A lone arginine, set among the glutamates and leucines of a helix, was the most distinctive residue of this binding site on an S4 domain protein from Rhodobacterales. The target sequence, which may be one domain of the protein, and a 122-residue nanobody served as the starting pair.

Target: MSEPRLTLRLDKWLWHARFCKSRAIAHALVVEGRIRVNGQPTDKPARAVGYADVLTFMQGGRVRVVRVLDIGTRRGPAEEARLLYEDLTADTAPSAVVPEM

Starting nanobody: QVQLVESGGGLVQAGGSLRLSCAASGLTFSRANLGWFRQAPGKEREFVAAIPWSGSTNYADSVKGRFTISRDNSKNTQYLQMNSLKPEDTAVYYCAAKRPRRGGGSPGEIYWGQGTQVTVSS

Computed backbone of the complex, before any changes:
Amino acid sequence: MSEPRLTLRLDKWLWHARFCKSRAIAHALVVEGRIRVNGQPTDKPARAVGYADVLTFMQGGRVRVVRVLDIGTRRGPAEEARLLYEDLTADTAPSAVVPEM
Amino acid sequence: QVQLVESGGGLVQAGGSLRLSCAASGLTFSRANLGWFRQAPGKEREFVAAIPWSGSTNYADSVKGRFTISRDNSKNTQYLQMNSLKPEDTAVYYCAAKRPRRGGGSPGEIYWGQGTQVTVSS
Repeated sequence: MSEPRLTLRLDKWLWHARFCKSRAIAHALVVEGRIRVNGQPTDKPARAVGYADVLTFMQGGRVRVVRVLDIGTRRGPAEEARLLYEDLTADTAPSAVVPEM
Repeated sequence: QVQLVESGGGLVQAGGSLRLSCAASGLTFSRANLGWFRQAPGKEREFVAAIPWSGSTNYADSVKGRFTISRDNSKNTQYLQMNSLKPEDTAVYYCAAKRPRRGGGSPGEIYWGQGTQVTVSS
């Protein structure tokens, strides 16, 4: 039985996952248009993201590609944050196609 | 109550192998994101490997090609196969399981094992 997927604002998720150390930094990063969601650029911090969405953005001069696994409940410690996403950067180019059920 | 129990740690010579196991009770792994972390004396706990419920694996750069994470949902168990061990792999290894936050208001909780010591002698 499938469950509806939950979503979270893109800027808040970046903060939960510890890609940004503050909500303000996350908000600014998104507004500057430096993030793609499933291959599509966005400048909307309130863009909904959830399980299986693929995010592409610049961090530390390098392109990061991650798949959302969990929207989380809080910005927790690094170990908790690391389980909110799957790092695709080192493997292959991310697929723009949504995985089949 | 949820419990995660690690086993398989021990003392091994450099170049050797160990297989860690983490079995759960009170928690079903099939919908959980699973991982292994380690902490050496005087260091912060660091990420080692993760296997989300989708099955795609991630590894820290320091262990790529030597360690393999896997899961057996029918046994509610995850594993970390550690090959070509080095003295710098010496640490307490912790398994972790996190359920994703889901609809219906249920919080996604993270659970930890007690840790198992791995010591790699030169």

All structures, and every gain, loss or lack of change described here, were computed rather than measured. Residues were numbered sequentially along each chain, not by an antibody scheme.

In the starting model, the nanobody framework and parts of its complementarity-determining regions (CDRs) lay against the target helix carrying E79, E80, R82, L83 and L84. CDR2 met target E86 and D87 on the following strand, while CDR3 reached the loop from L69 to T73 and the N-terminal segment. Each design was made from, and compared with, the best one so far, called the incumbent. All substitutions were in the binder.

## Design 1

With N58->A/R102->Q, computed binding went down sharply. In CDR2, N58 had hydrogen-bonded to target R82 and the D87 backbone and rested against E86 and D87. In CDR3, R102 had formed a salt bridge with target E3. Alanine cannot make those side-chain hydrogen bonds and glutamine lacks the charge, but no reliable pose emerged, and the loss could not be assigned to either.

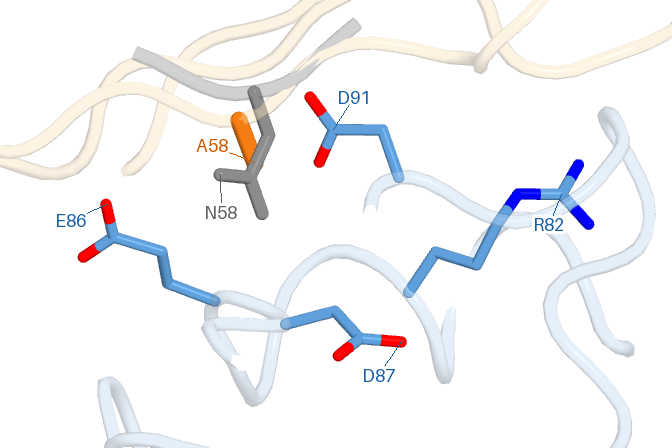
N58->A is shown with target R82, E86, D87 and D91, with the old side chain gray, the new one orange and target residues blue, as in all close-ups. Throughout, dashed lines are the polar contacts of just the one model drawn; a bond that most other predictions lack is treated as absent in the text.

## Design 2

Computed binding went down with R31->S/G108->S. R31 in CDR1 had only grazed target M1, and its replacement made no stable contact. At CDR3 position 108, a marginal contact moved from target T73 to D70. Framework R45 lost its packing on target E79, although R102 gained a backbone hydrogen bond with target L6. These small changes offered no clear explanation.

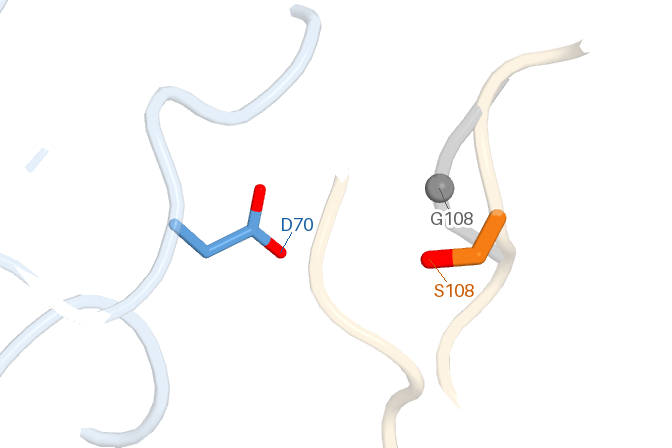
G108->S is shown with target D70.

## Design 3

L34->A made computed binding go up, and this design became the incumbent. L34 in CDR1 had hardly reached target L83, and alanine made no lasting contact, so the benefit was probably indirect. The pose shifted: binder N33 gained a hydrogen bond to the target Y85 backbone, P52 moved from target L69 to E86, and W53 settled on L69. Binder S56 lost its hydrogen bond to E86, and K98 left target L84. The smaller side chain may have let neighboring loops seat differently.

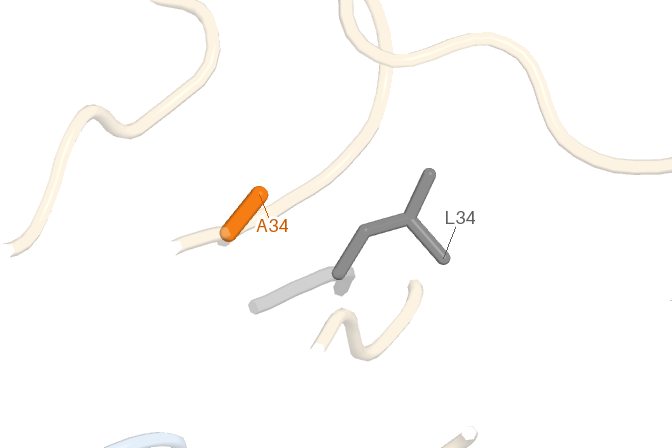
L34->A is shown, with no target residue near enough to draw.

## Design 4

After N33->T, computed binding went down. This CDR1 asparagine had packed against target L69 and hydrogen-bonded to the backbone of L83 and Y85. In a shifted pose, threonine merely rested on L83. Its shorter, branched side chain apparently could not replace an amide in reaching the target backbone.

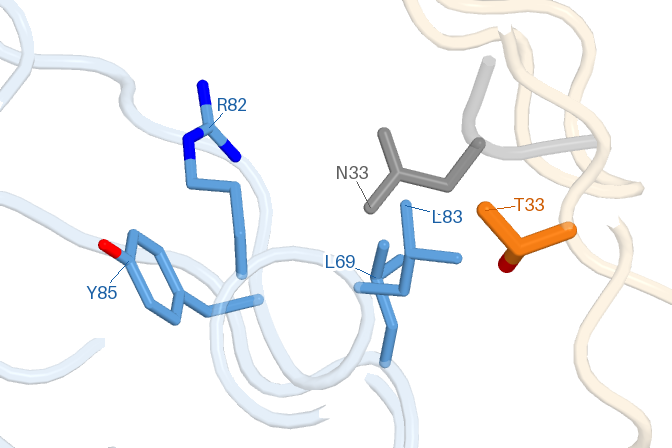
N33->T is shown with target L69, R82, L83 and Y85.

## Design 5

For N33->S/G108->D, computed binding went far down, and no dependable pose was obtained. Serine removed the amide that had engaged the backbone of target L83 and Y85. Aspartate introduced a negative charge where glycine had brushed target D70. Either lost hydrogen bonds or charge repulsion could have contributed.

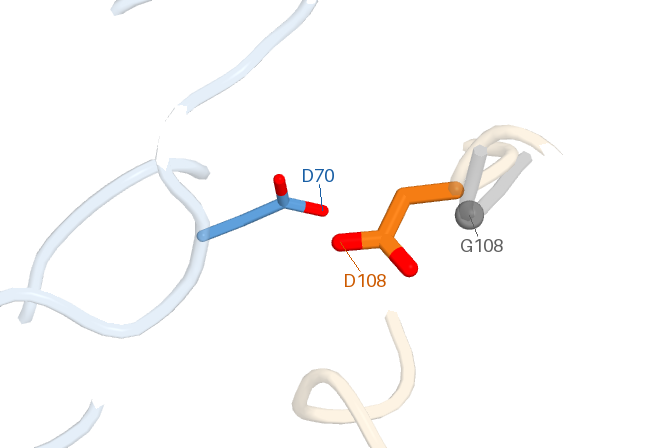
G108->D, laid onto the earlier pose, is shown with target D70.

## Design 6

R99->K/G104->Y, both in CDR3, left computed binding essentially unchanged, and neither was kept. R99 had skimmed target D70, whereas lysine found no steady partner. Position 104 exchanged a backbone hydrogen bond to target E3 for tyrosine packing on L6, and binder P107 left target T73. The gains and losses may have cancelled.

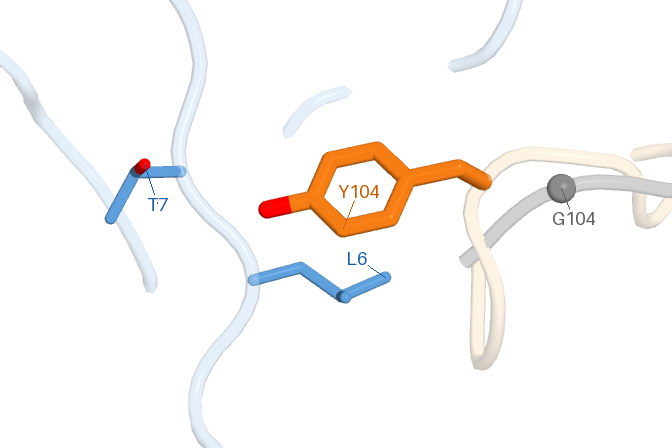
G104->Y is shown with target L6 and T7, with the old binder laid onto the new pose.

## Design 7

Computed binding went down steeply with S54->D/G104->F. In CDR2, S54 had hydrogen-bonded to target E86; aspartate instead formed a hydrogen bond with target Y51 and a salt bridge with R67. Position 104 lost its backbone bond to target E3, and phenylalanine made no stable contact. The pose moved, separating binder N33 from target L69 and Y85. An acid beside E86 may have encouraged this, though the two substitutions were not separated.

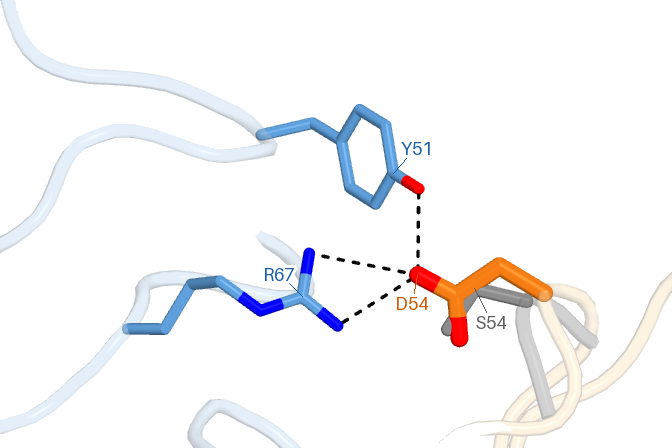
S54->D is shown with target Y51 and R67, with the old binder laid onto the new pose.

## Design 8

N58->R/R101->W sent computed binding far down, leaving no credible pose. N58 had hydrogen-bonded to target R82 and D87, so arginine there risked placing like charges together. R101 in CDR3 had made a salt bridge with target D70 and a backbone hydrogen bond with L69. Tryptophan could not supply that charge and might have crowded the loop.

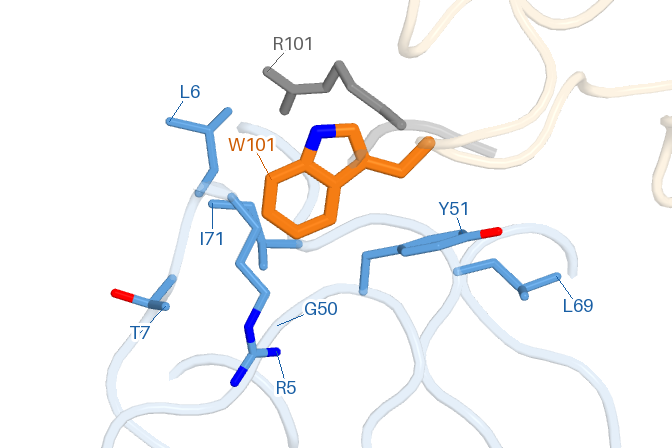
R101->W, laid onto the earlier pose, is shown with target R5, L6, T7, G50, Y51, L69 and I71.

## Design 9

When R102->I was introduced, computed binding went down. Arginine had lain against target R5 and Y51 while its backbone paired with that of L6. Isoleucine kept the backbone bond and Y51 but lost R5, and neighboring binder R101 rearranged its contacts around target D70. A long, flexible side chain seemed to suit this surface better than a short, branched one.

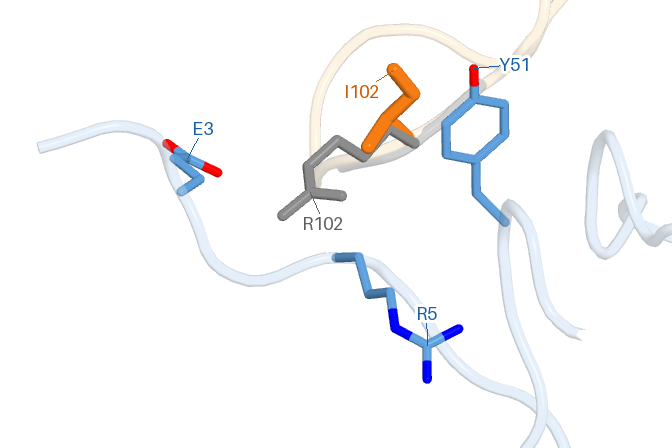
R102->I is shown with target E3, R5 and Y51.

## Design 10

The pair P52->L/P107->Q drove computed binding down heavily. P52 in CDR2 had packed on target E86, and P107 in CDR3 on target T73. Replacing these prolines removed backbone constraints from both loops and added longer side chains. With no trustworthy pose, this design alone could not show which mattered.

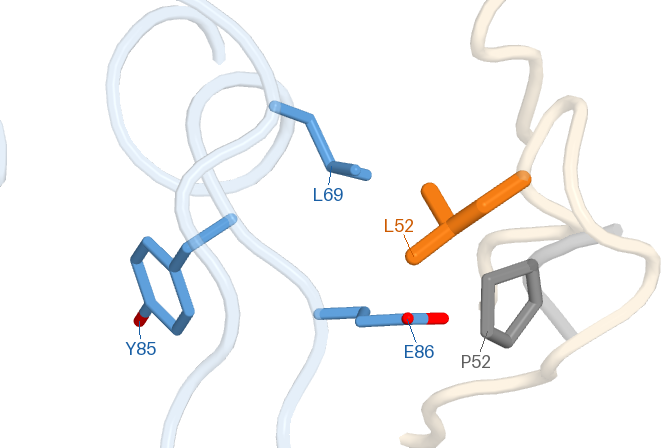
P52->L is shown with target L69, Y85 and E86.

## Design 11

Under N33->R, computed binding went down sharply and the complex could not be placed with confidence. Arginine can donate hydrogen bonds, but it was probably too long for the space between target L69 and the backbone of L83 and Y85. With the threonine result, this suggested a need for both the size and the amide of asparagine.

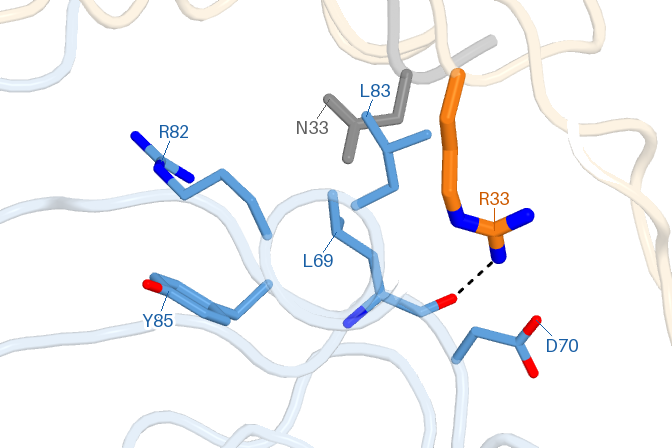
N33->R is shown with target L69, D70, R82, L83 and Y85.

## Design 12

N58->K took computed binding a long way down, again without a reliable pose. The neutral amide that had bonded to target R82 and D87 gave way to a long, positive side chain. Repulsion from R82 or crowding may have outweighed any attraction to D87, consistent with the arginine in design 8.

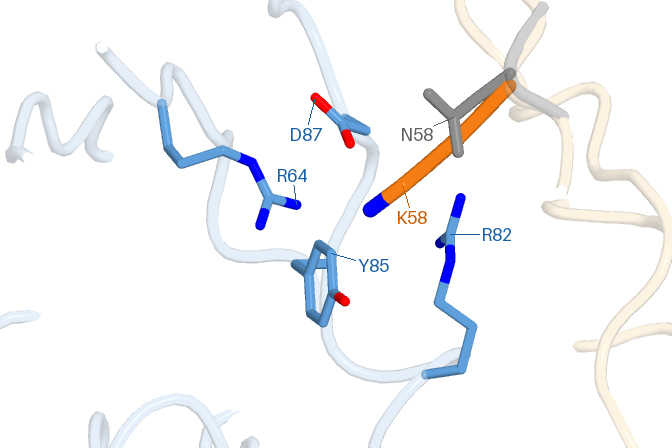
N58->K, laid onto the earlier pose, is shown with target R64, R82, Y85 and D87.

## Design 13

Computed binding went down on making K98->L. This CDR3 lysine had combined packing on target L83 and D70 with a salt bridge to D70. Leucine rested on target L83 and E80 but gave up the ionic pair. The pose shifted, and binder N33 lost its bond to the target Y85 backbone. Hydrophobic contact alone appeared insufficient here.

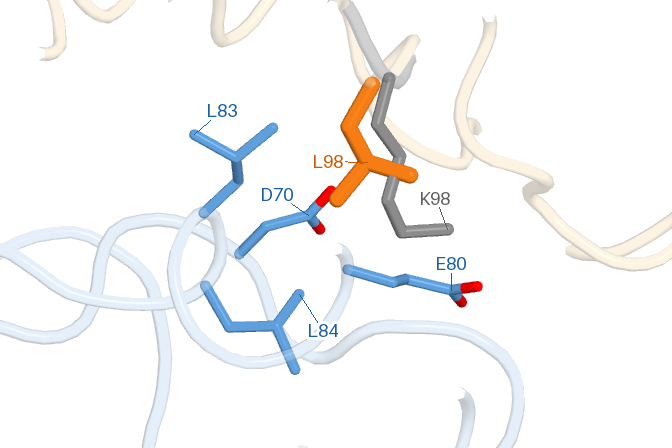
K98->L is shown with target D70, E80, L83 and L84, with the old binder laid onto the new pose.

## Design 14

With S56->P, computed binding went far down and no convincing pose remained. S56 had only lightly touched target D87 and L88, so lost contacts hardly explained the effect. Proline restricts the backbone and removes its amide hydrogen, which may have distorted the CDR2 turn.

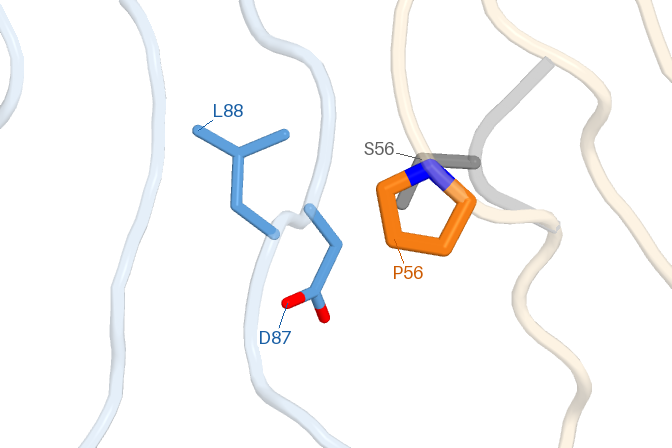
S56->P, laid onto the earlier pose, is shown with target D87 and L88.

## Design 15

R101->I caused computed binding to go down. Isoleucine packed on target L6, D70, G72 and T73 and made a backbone hydrogen bond to D70, but the arginine's salt bridge with D70 and backbone pairing with L69 were gone. The pose shifted, also costing the bond from binder N33 to target Y85. Broader packing apparently did not make up for the lost charge.

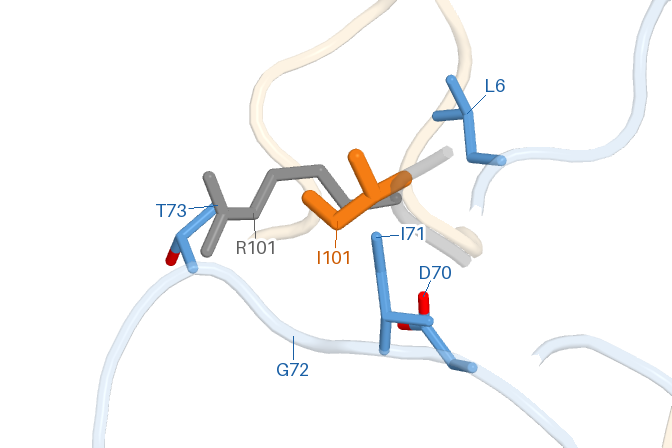
R101->I is shown with target L6, D70, I71, G72 and T73, with the old binder laid onto the new pose.

## Design 16

For P52->L alone, computed binding went down steeply, with no dependable pose. This substitution was therefore enough to produce a loss like that of design 10, leaving the effect of P107->Q unknown. The compact proline ring against target E86 probably mattered for its fit, for shaping CDR2, or both.

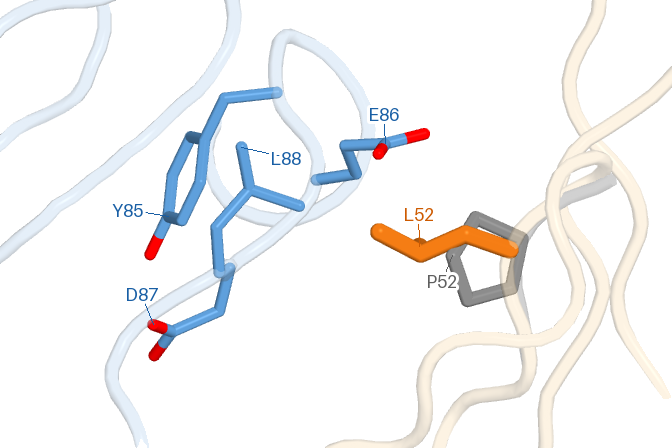
P52->L, laid onto the earlier pose, is shown with target Y85, E86, D87 and L88.

## Design 17

Computed binding went far down with S56->G/K98->A, and the pose was unresolved. Alanine removed the lysine's salt bridge to target D70 and most of the chain that had packed on L83. Glycine, replacing a serine that scarcely met target D87 and L88, may have loosened CDR2. Their separate contributions were unknown.

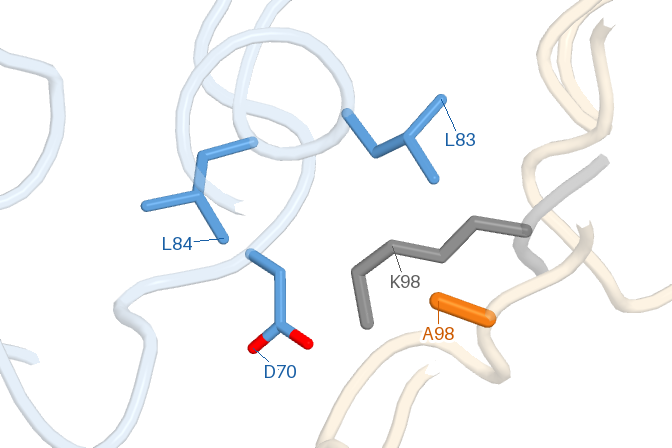
K98->A is shown with target D70, L83 and L84.

## Design 18

Following N58->P, computed binding stayed about level, and the incumbent was retained. Proline kept the packing on target D87 but lost the hydrogen bonds to R82 and D87. Binder S54 gained a hydrogen bond to target R67, and binder D61 packed on target A96, perhaps compensating. The asparagine's bonds thus appeared dispensable, and the loss with lysine more likely reflected its charge or length.

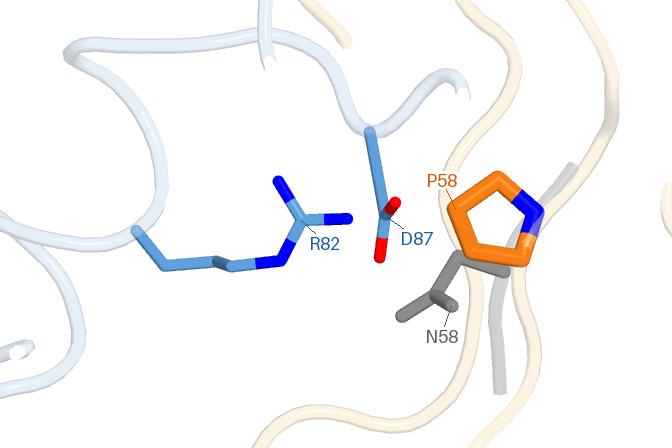
N58->P is shown with target R82 and D87.

## Design 19

With G104->K/G108->R, computed binding went up, and both substitutions were kept. K104 preserved the backbone hydrogen bond to target E3 and added packing on L6. R108 rested on target T73, which binder P107 vacated. Binder R102 and G105 gained hydrogen bonds to E3, while P100 left target L69. Added positive charge may have suited the vicinity of target E3 and D70, although neither new residue formed a salt bridge and neither was tested alone.

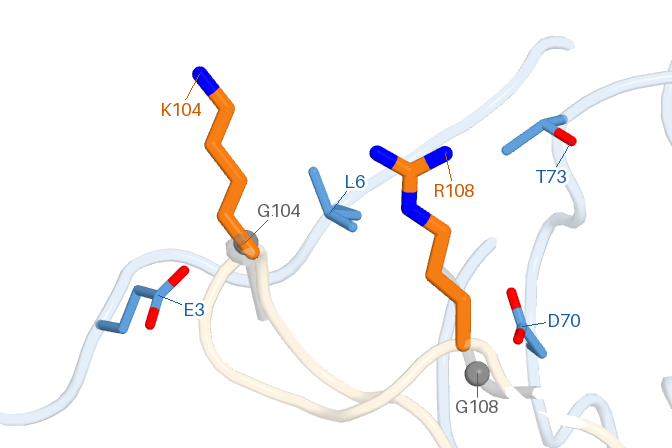
G104->K/G108->R is shown with target E3, L6, D70 and T73.

## Final design and the preferences of the site

Design 19, carrying L34->A/G104->K/G108->R, was the best overall. Its computed binding was far above that of the start, and its interface was predicted with moderate confidence.

Final nanobody: QVQLVESGGGLVQAGGSLRLSCAASGLTFSRANAGWFRQAPGKEREFVAAIPWSGSTNYADSVKGRFTISRDNSKNTQYLQMNSLKPEDTAVYYCAAKRPRRGKGSPREIYWGQGTQVTVSS

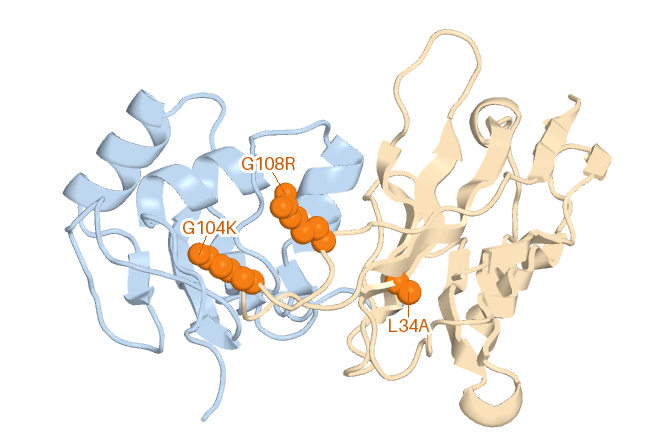
The final complex is shown with the target pale blue, the binder pale orange and side chains differing from the start as orange spheres.

The predictions favored a binder that gripped the target backbone at L83 and Y85 through an asparagine at position 33, beside a small residue at 34. They favored long, positive side chains at binder 98 and 101 to pair with target D70, and arginine over isoleucine at 102, against target R5 and Y51. Lysine at 104 and arginine at 108, taken together, extended packing on target L6 and T73. In CDR2, the preference was for proline at 52 against target E86, serines at 54 and 56, and asparagine or proline at 58, near target R82 and D87. Binder F37, R45, F47, I110 and W112 covered the target helix and W53 covered L69, but these were never varied.

The predictions disfavored threonine or arginine at binder 33, leucine at 52, proline at 56, a long positive residue at 58, and hydrophobic replacements for the basic residues facing target D70. Added acids at 54 and 108 also accompanied large predicted losses, though only in combination with other substitutions.